User: A lone methionine lies among the glutamines and aliphatic side chains of a helical site on a Pleosporineae cell wall protein.

The target sequence is: MLFRLLTLLFAASGAYALPKALRREAQANSSCDALKYSHLIGSIQETMFIQKQELQGLQTLLSLSTNTGSLTAPTNGTQSDFQLNQISIVSAELKAIAIRERSQILADELSSPSAKGLAMVAQSQAAVMIDMQSLKEGREGDTKMLESLVRRVKDAMIQEEKNLNVADGECGK

The starting minibinder is: MKTKKEKIKEKIKELMDAFAEAVKKIQKKLPDLSIGDRQRIISAIADPVSDIISGLIKIIEEEE

Here is the predicted structure of the unmutated complex.
């Protein structure tokens, strides 16, 4: 009887391995939510892709704005696509604002240190969107505004790359 | 005489103007809210607005 009880107690020590396995799984859930971090990383990457599209559109508008004197030269068939390019970059910035907020929600839920950098991008996005929409074809000063917008989008892309690296490092330890 | 494509472009610009004005008002007239709360409101409006604009752009592209 006594030796059978001791054997059962040692067999219950096999449950130590089960709690140890559960501790490992619980530690992973408490220290790193890999699924939520994957969604955060993916949303940041999606924003950076959209920002690249914004930059391309801004460069096109900048080229159009610097060639205004050339556009007044007698060259038949020249058409300005300024309005369509402006619609494109504003639409892209609106999408980026929405995706950045999804990143913000995830980062806040995860207590990720990327949350601060995401908030910095949010402030830039609102101001950039307003200034993108204020552009008018042929308006004096648009070239300087477009140069500023290119710089501000590049700076936001740099900040998103920092946010990505911070978020990626959370589960890559 | 404006084409259907040009009329749609004008409506997109009107929507973008209205959104830009909403953002200015949210940032200026809601000072009791945190910067983060103002950005949440802006983002909540931006999401459906961007979907509408994307749909209108696709209609323009199909007209070509």
């Amino acid at each position: 009887m006594l030796f059978r009880l001791l054997t059962l107690l040692f067999a219950a020590s096999g449950a130590y391995a089960l709690p140890k396995a559960l501790r490992r799984e619980a530690q992973a859930n408490s220290s790193c939510d890999a699924l939520k971090y994957s969604h955060l990383i993916g949303s940041i990457q999606e924003t950076m892709f959209i920002q690249k599209q914004e930059l391309q559109g801004l460069q096109t508008l900048l080229s159009l704005s610097t060639n205004t004197g050339s556009l007044t030269a007698p060259t038949n068939g020249t058409q300005s696509d300024f309005q369509l390019n402006q619609i494109s970059i504003v639409s892209a910035e609106l999408k980026a604002i929405a995706i950045r907020e999804r990143s913000q929600i995830l980062a806040d839920e995860l207590s990720s240190p990327s949350a601060k950098g995401l908030a910095m991008v949010a402030q830039s996005q609102a101001a950039v969107m307003i200034d993108m929409q204020s552009l008018k074809e042929g308006r004096e000063g648009d070239t300087k505004m477009l140069e500023s917008l290119v710089r501000r989008v590049k700076d936001a892309m740099i900040q998103e790359e920092k946010n990505l690296n911070v978020a990626d490092g959370e589960c890559g330890k | 005489m404006k084409t259907k494509k040009e009329k749609i472009k004008e409506k997109i610009k009107e929507l973008m103007d209205a959104f830009a004005e909403a953002v200015k008002k949210i940032q200026k007239k809601l000072p009791d809210l945190s910067i983060g709360d103002r950005q949440r409101i802006i983002s909540a409006i931006a999401d459906p607005v961007s979907d509408i604009i994307s749909g209108l752009i696709k209609i323009i592209e199909e007209e070509e």

How do they meet?

Model: Two binder helices lie across the site, with binder F19, A20 and V23 against that methionine, target M129. All structures and binding outcomes here are computational estimates, and none is measured. Swaps are always in the binder, and each variant is compared with the current lead, initially the starting design.

User: Binder M16 nestles among target I87, V90, S91 and Q133. What does M16F do?

Model: It is predicted to diminish binding sharply. No reliable complex emerges, perhaps because a rigid ring fits this spot less easily than flexible methionine.

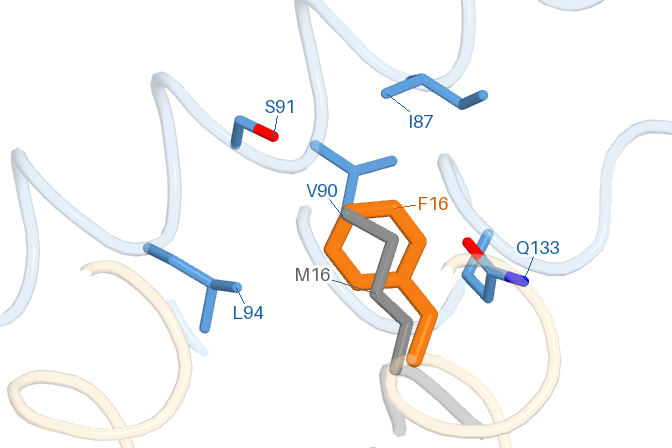
M16F near target I87, V90, S91 and Q133, with the old side chain gray, the new one orange and target residues blue. Each close-up shows one of several predicted models, with close polar atoms joined by dashes; the text goes by what most predictions agree on, which may be fewer bonds.

User: What about K13R+F19Y+A46N? K13 hydrogen-bonds to target Q86, F19 rests on target L94 and M129, and A46 on target I97.

Model: This variant is predicted to bind far worse. Its placement is uncertain. Polar groups at two hydrophobic contacts may be costly, but no swap is isolated.

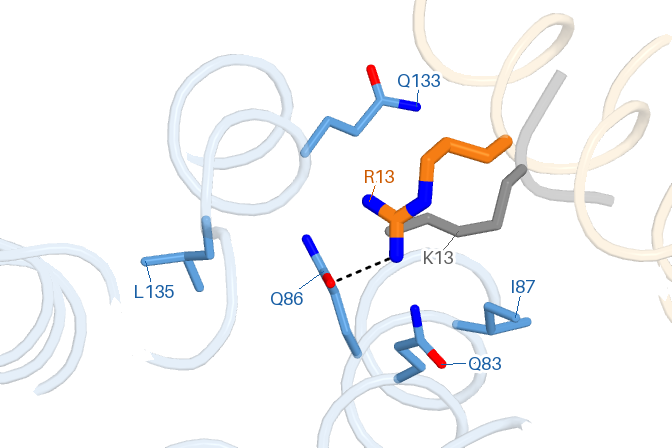
K13R near target Q83, Q86 and I87.

User: And K13I+F19Y+R40P? R40 only grazes target E101 and D108.

Model: The set is predicted to be strongly deleterious, with no dependable pose. Isoleucine cannot keep K13's hydrogen bond, tyrosine adds a hydroxyl, and proline may disrupt the second helix. Any could be responsible.

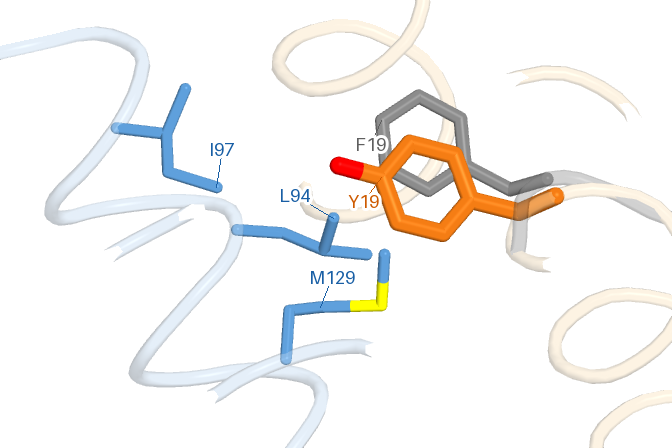
F19Y overlaid on the earlier pose, near target L94, I97 and M129.

User: Next is D17E+R40I+A46N, where D17 hydrogen-bonds to target Q133.

Model: Predicted binding is much worse, and the binder finds no clear position. The longer acid might misplace that bond, or asparagine might suit target I97 poorly.

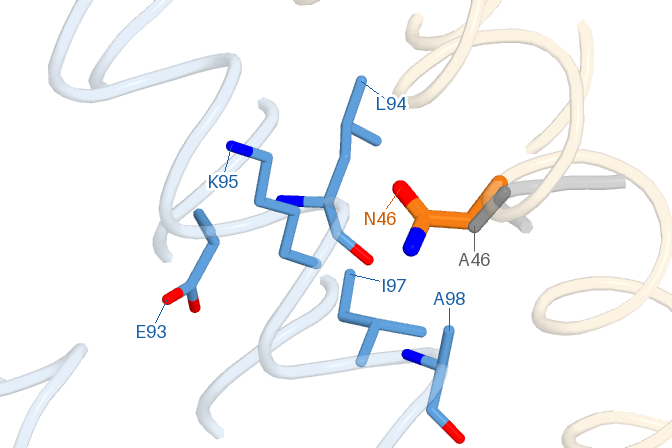
A46N overlaid on the earlier pose, near target L94, I97 and A98.

User: K9 lies along target Q83, L84 and I87, I42 brushes target I97, and S54 hydrogen-bonds to target K95. How does K9Q+I42F+S54N fare?

Model: It is predicted to bind far worse. Without a trustworthy complex, crowding by the new ring is only one possibility.

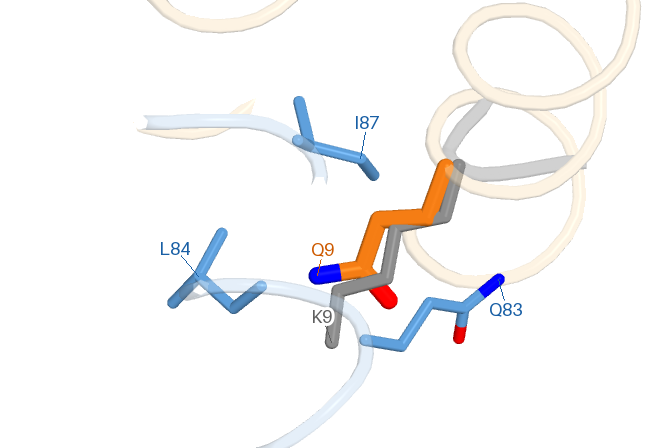
K9Q overlaid on the earlier pose, near target Q83, L84 and I87.

User: I35 leans on target Q123. What of I35L?

Model: That is predicted to be neutral. Leucine keeps the contact, suggesting that either branching pattern serves. The starting design remains the current lead.

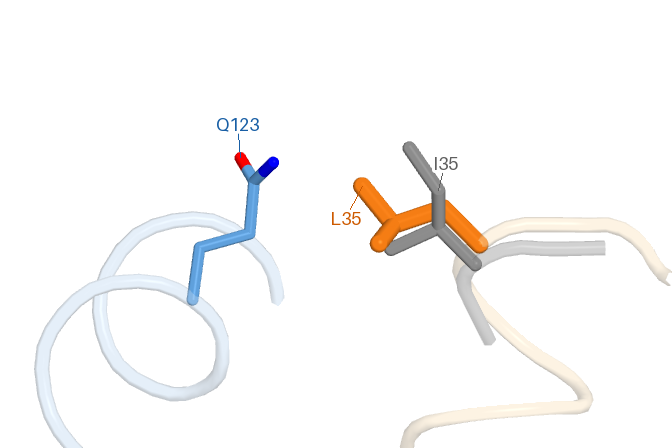
I35L beside target Q123.

User: How about K9R+F19M+R40I, revisiting the contacts with target I87, L94 and E101?

Model: Together they are predicted to diminish binding greatly, leaving no credible pose. Losing F19's broad ring could matter, though the other swaps cloud that reading.

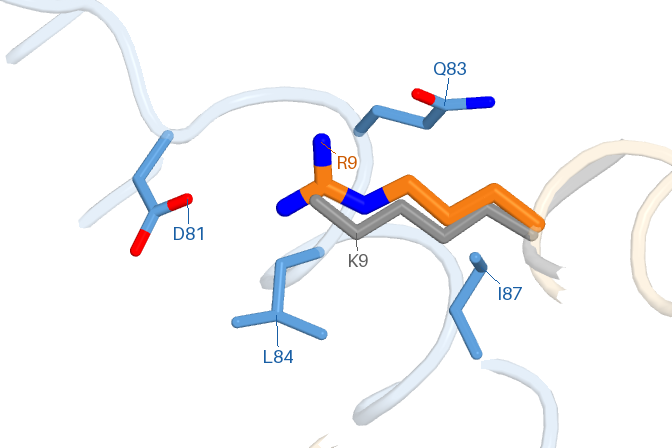
K9R overlaid on the earlier pose, near target D81, Q83, L84 and I87.

User: S50 sits against target L94 and K95. What happens with S50M?

Model: A large loss of binding is predicted. The complex is unresolved, and methionine may simply be too long for the space serine occupies.

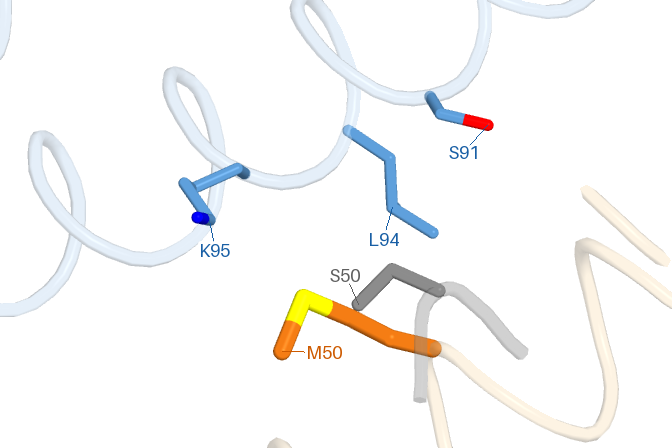
S50M near target S91, L94 and K95.

User: And K9T alone, replacing the lysine along target Q83, L84 and I87?

Model: It is predicted to boost binding and becomes the current lead. Threonine gives up that packing and touches target Q79. A short, uncharged side chain may sit more comfortably near L84 and I87.

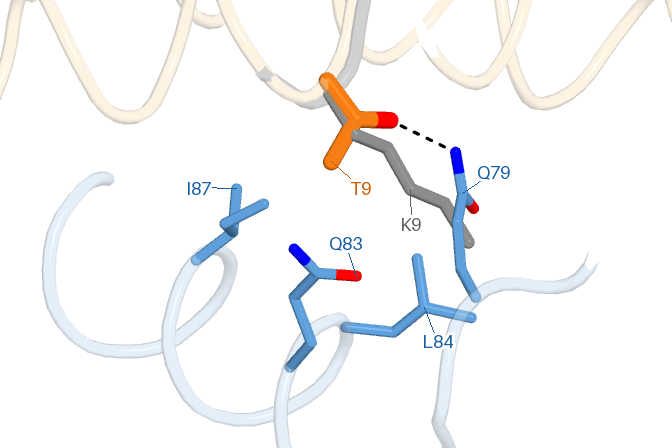
K9T near target Q79, Q83, L84 and I87.

User: Now S43A+A44K+D47K? S43 hydrogen-bonds to target R100 and touches E101, A44 has no steady partner, and D47 meets target A98.

Model: This variant is predicted to bind better, so all three join K9T in the current lead. A43 keeps E101 but loses the hydrogen bond, K47 still meets A98, and K44 has no lasting contact. Binder S50 also leaves target K95. Added positive charge near acidic E101 may help, as may alanine's preference for helices, but the credit cannot be divided.

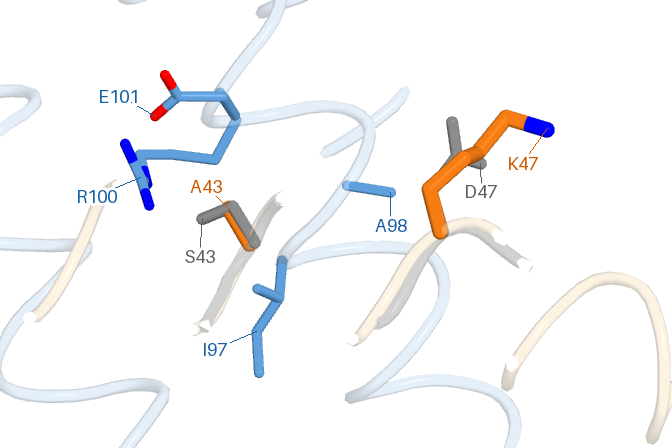
S43A+D47K near target A98, R100 and E101.

User: Q39 rests on target A122. What does Q39T change?

Model: Predicted binding is about the same. Threonine keeps A122, adds target Q123 and hydrogen-bonds to target Q104. Its neighbors gain contacts too, while binder V23 loses target M129, which may offset them. The swap is not kept.

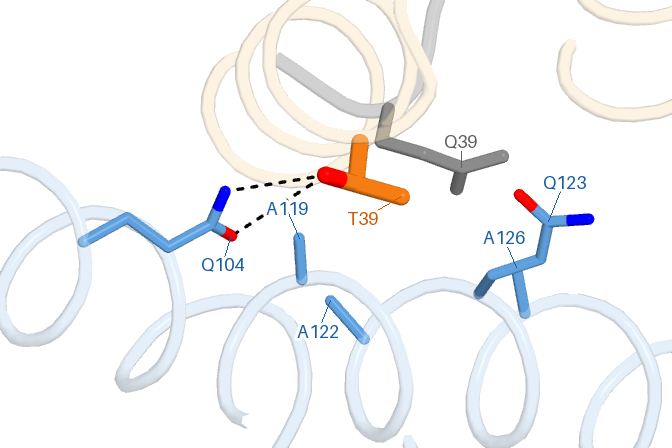
Q39T near target Q104, A122 and Q123.

User: What about M16F+Q39T+I52E? M16 and Q39 have their original partners, and I52 has no steady one.

Model: The combination is predicted to be strongly deleterious. T39 again bonds to Q104, while F16 trades target I87 and S91 for M129 and M132. That shift may reflect a poor fit, though I52E could also destabilize the binder.

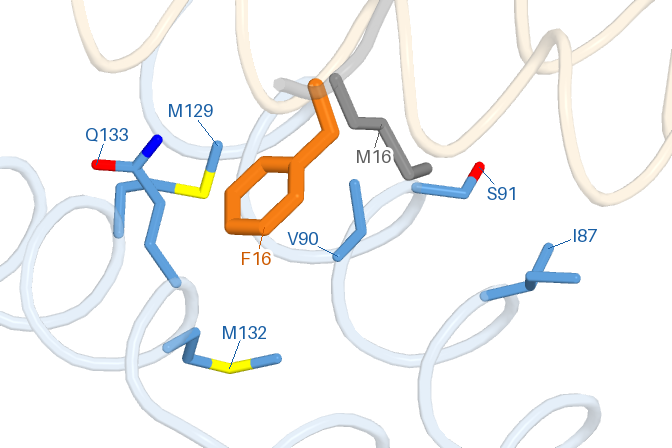
M16F near target I87, V90, M129 and M132.

User: In the current lead, S54 has no steady target contact. And S54E?

Model: It is predicted to be neutral and is left behind. Glutamate forms a salt bridge with target K95, but the cost of shedding water may cancel the attraction.

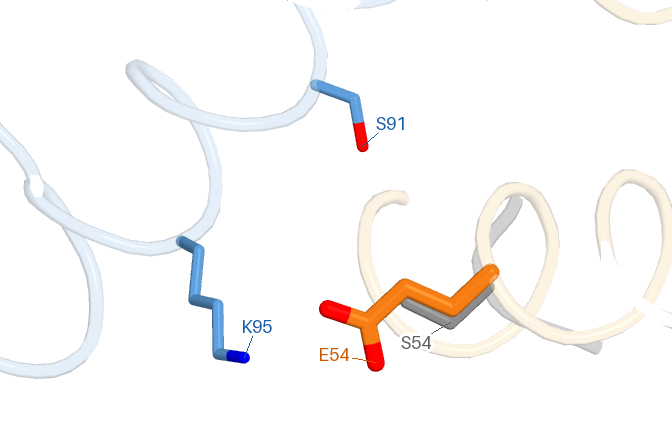
S54E near target S91 and K95.

User: T9 now just skims target I87, M16 sits by I87 and V90, and S50 touches target L94. How does T9I+M16F+S50V do?

Model: It is predicted to bind worse. I9 packs against I87, F16 adds L94 and V50 adds target K95. However, binder A20 and V23 lose target M129, and binder K47 loses A98. The extra bulk may unseat the helices.

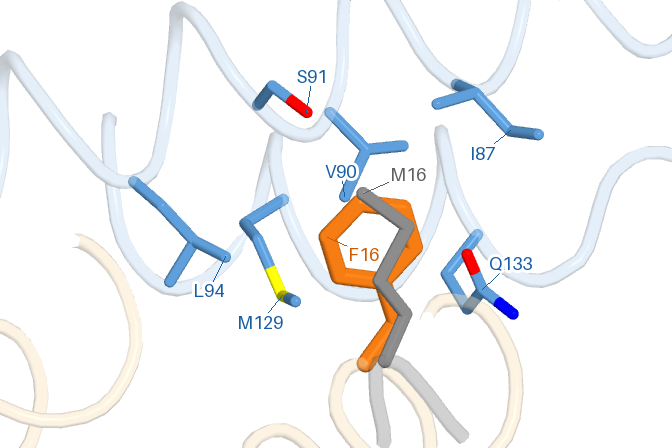
M16F near target I87, V90, L94 and M129.

User: And S50V alone, at that L94 contact?

Model: This swap is predicted to diminish binding. Valine touches both L94 and K95, and binder K5 and M16 gain contacts, so the contacts don't explain the decline. Taken with S50M, it suggests a need for something small or polar.

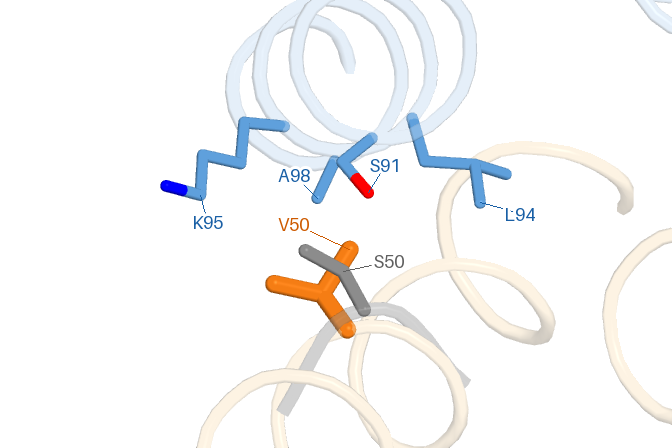
S50V near target L94 and K95.

User: What about T9I alone, where threonine skims target I87?

Model: No real change in binding is predicted. Isoleucine only brushes target Q79, L84 and I87, so extra hydrophobicity apparently offers little here.

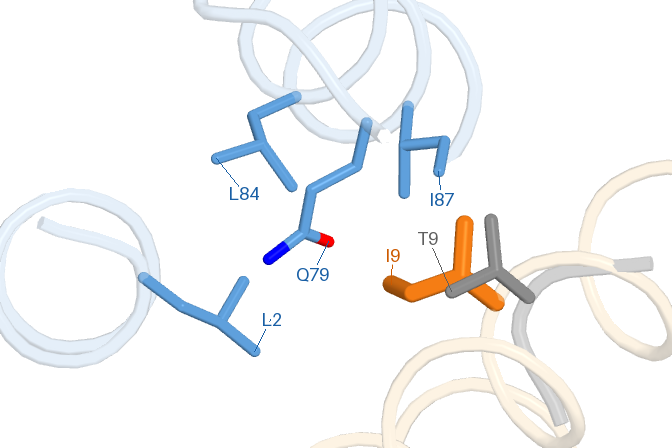
T9I near target Q79, L84 and I87.

User: Which design comes out best?

Model: The one carrying K9T+S43A+A44K+D47K, which is predicted to bind far better than the start and has a confidently modelled interface.

Its sequence is: MKTKKEKITEKIKELMDAFAEAVKKIQKKLPDLSIGDRQRIIAKIAKPVSDIISGLIKIIEEEE

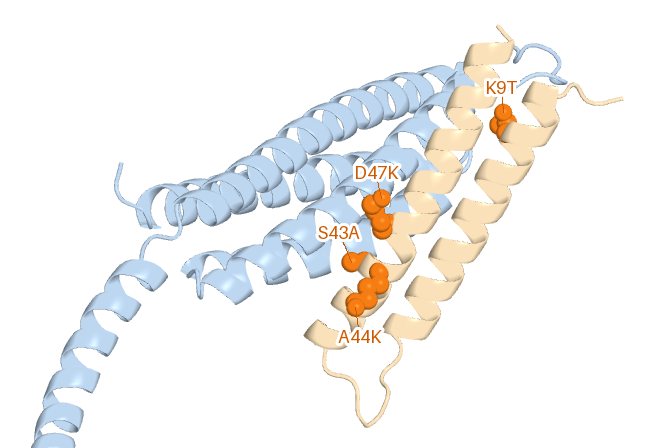
The final complex, with the target pale blue, the binder pale orange and changed side chains as orange spheres.

User: So what does this target want from a binder?

Model: The predictions favor hydrophobic packing across target I87, V90, L94, I97, M129 and I130, supplied by binder I12, M16, F19, A20, V23 and A46, with D17 hydrogen-bonding to target Q133. Flexible methionine is preferred to phenylalanine at 16, and small serine to valine or methionine at 50. Keeping F19 and A46 looks prudent, though they change only alongside other swaps.

Around that core, the predictions favor a compact, uncharged residue at 9 over lysine, and A43, K44 and K47 as a group near target A98 and E101. Binder positions 35, 39 and 54 tolerate the single swaps tried. Avoid extra bulk at 16 and 50, and don't assume that an added hydrogen bond or salt bridge improves predicted binding.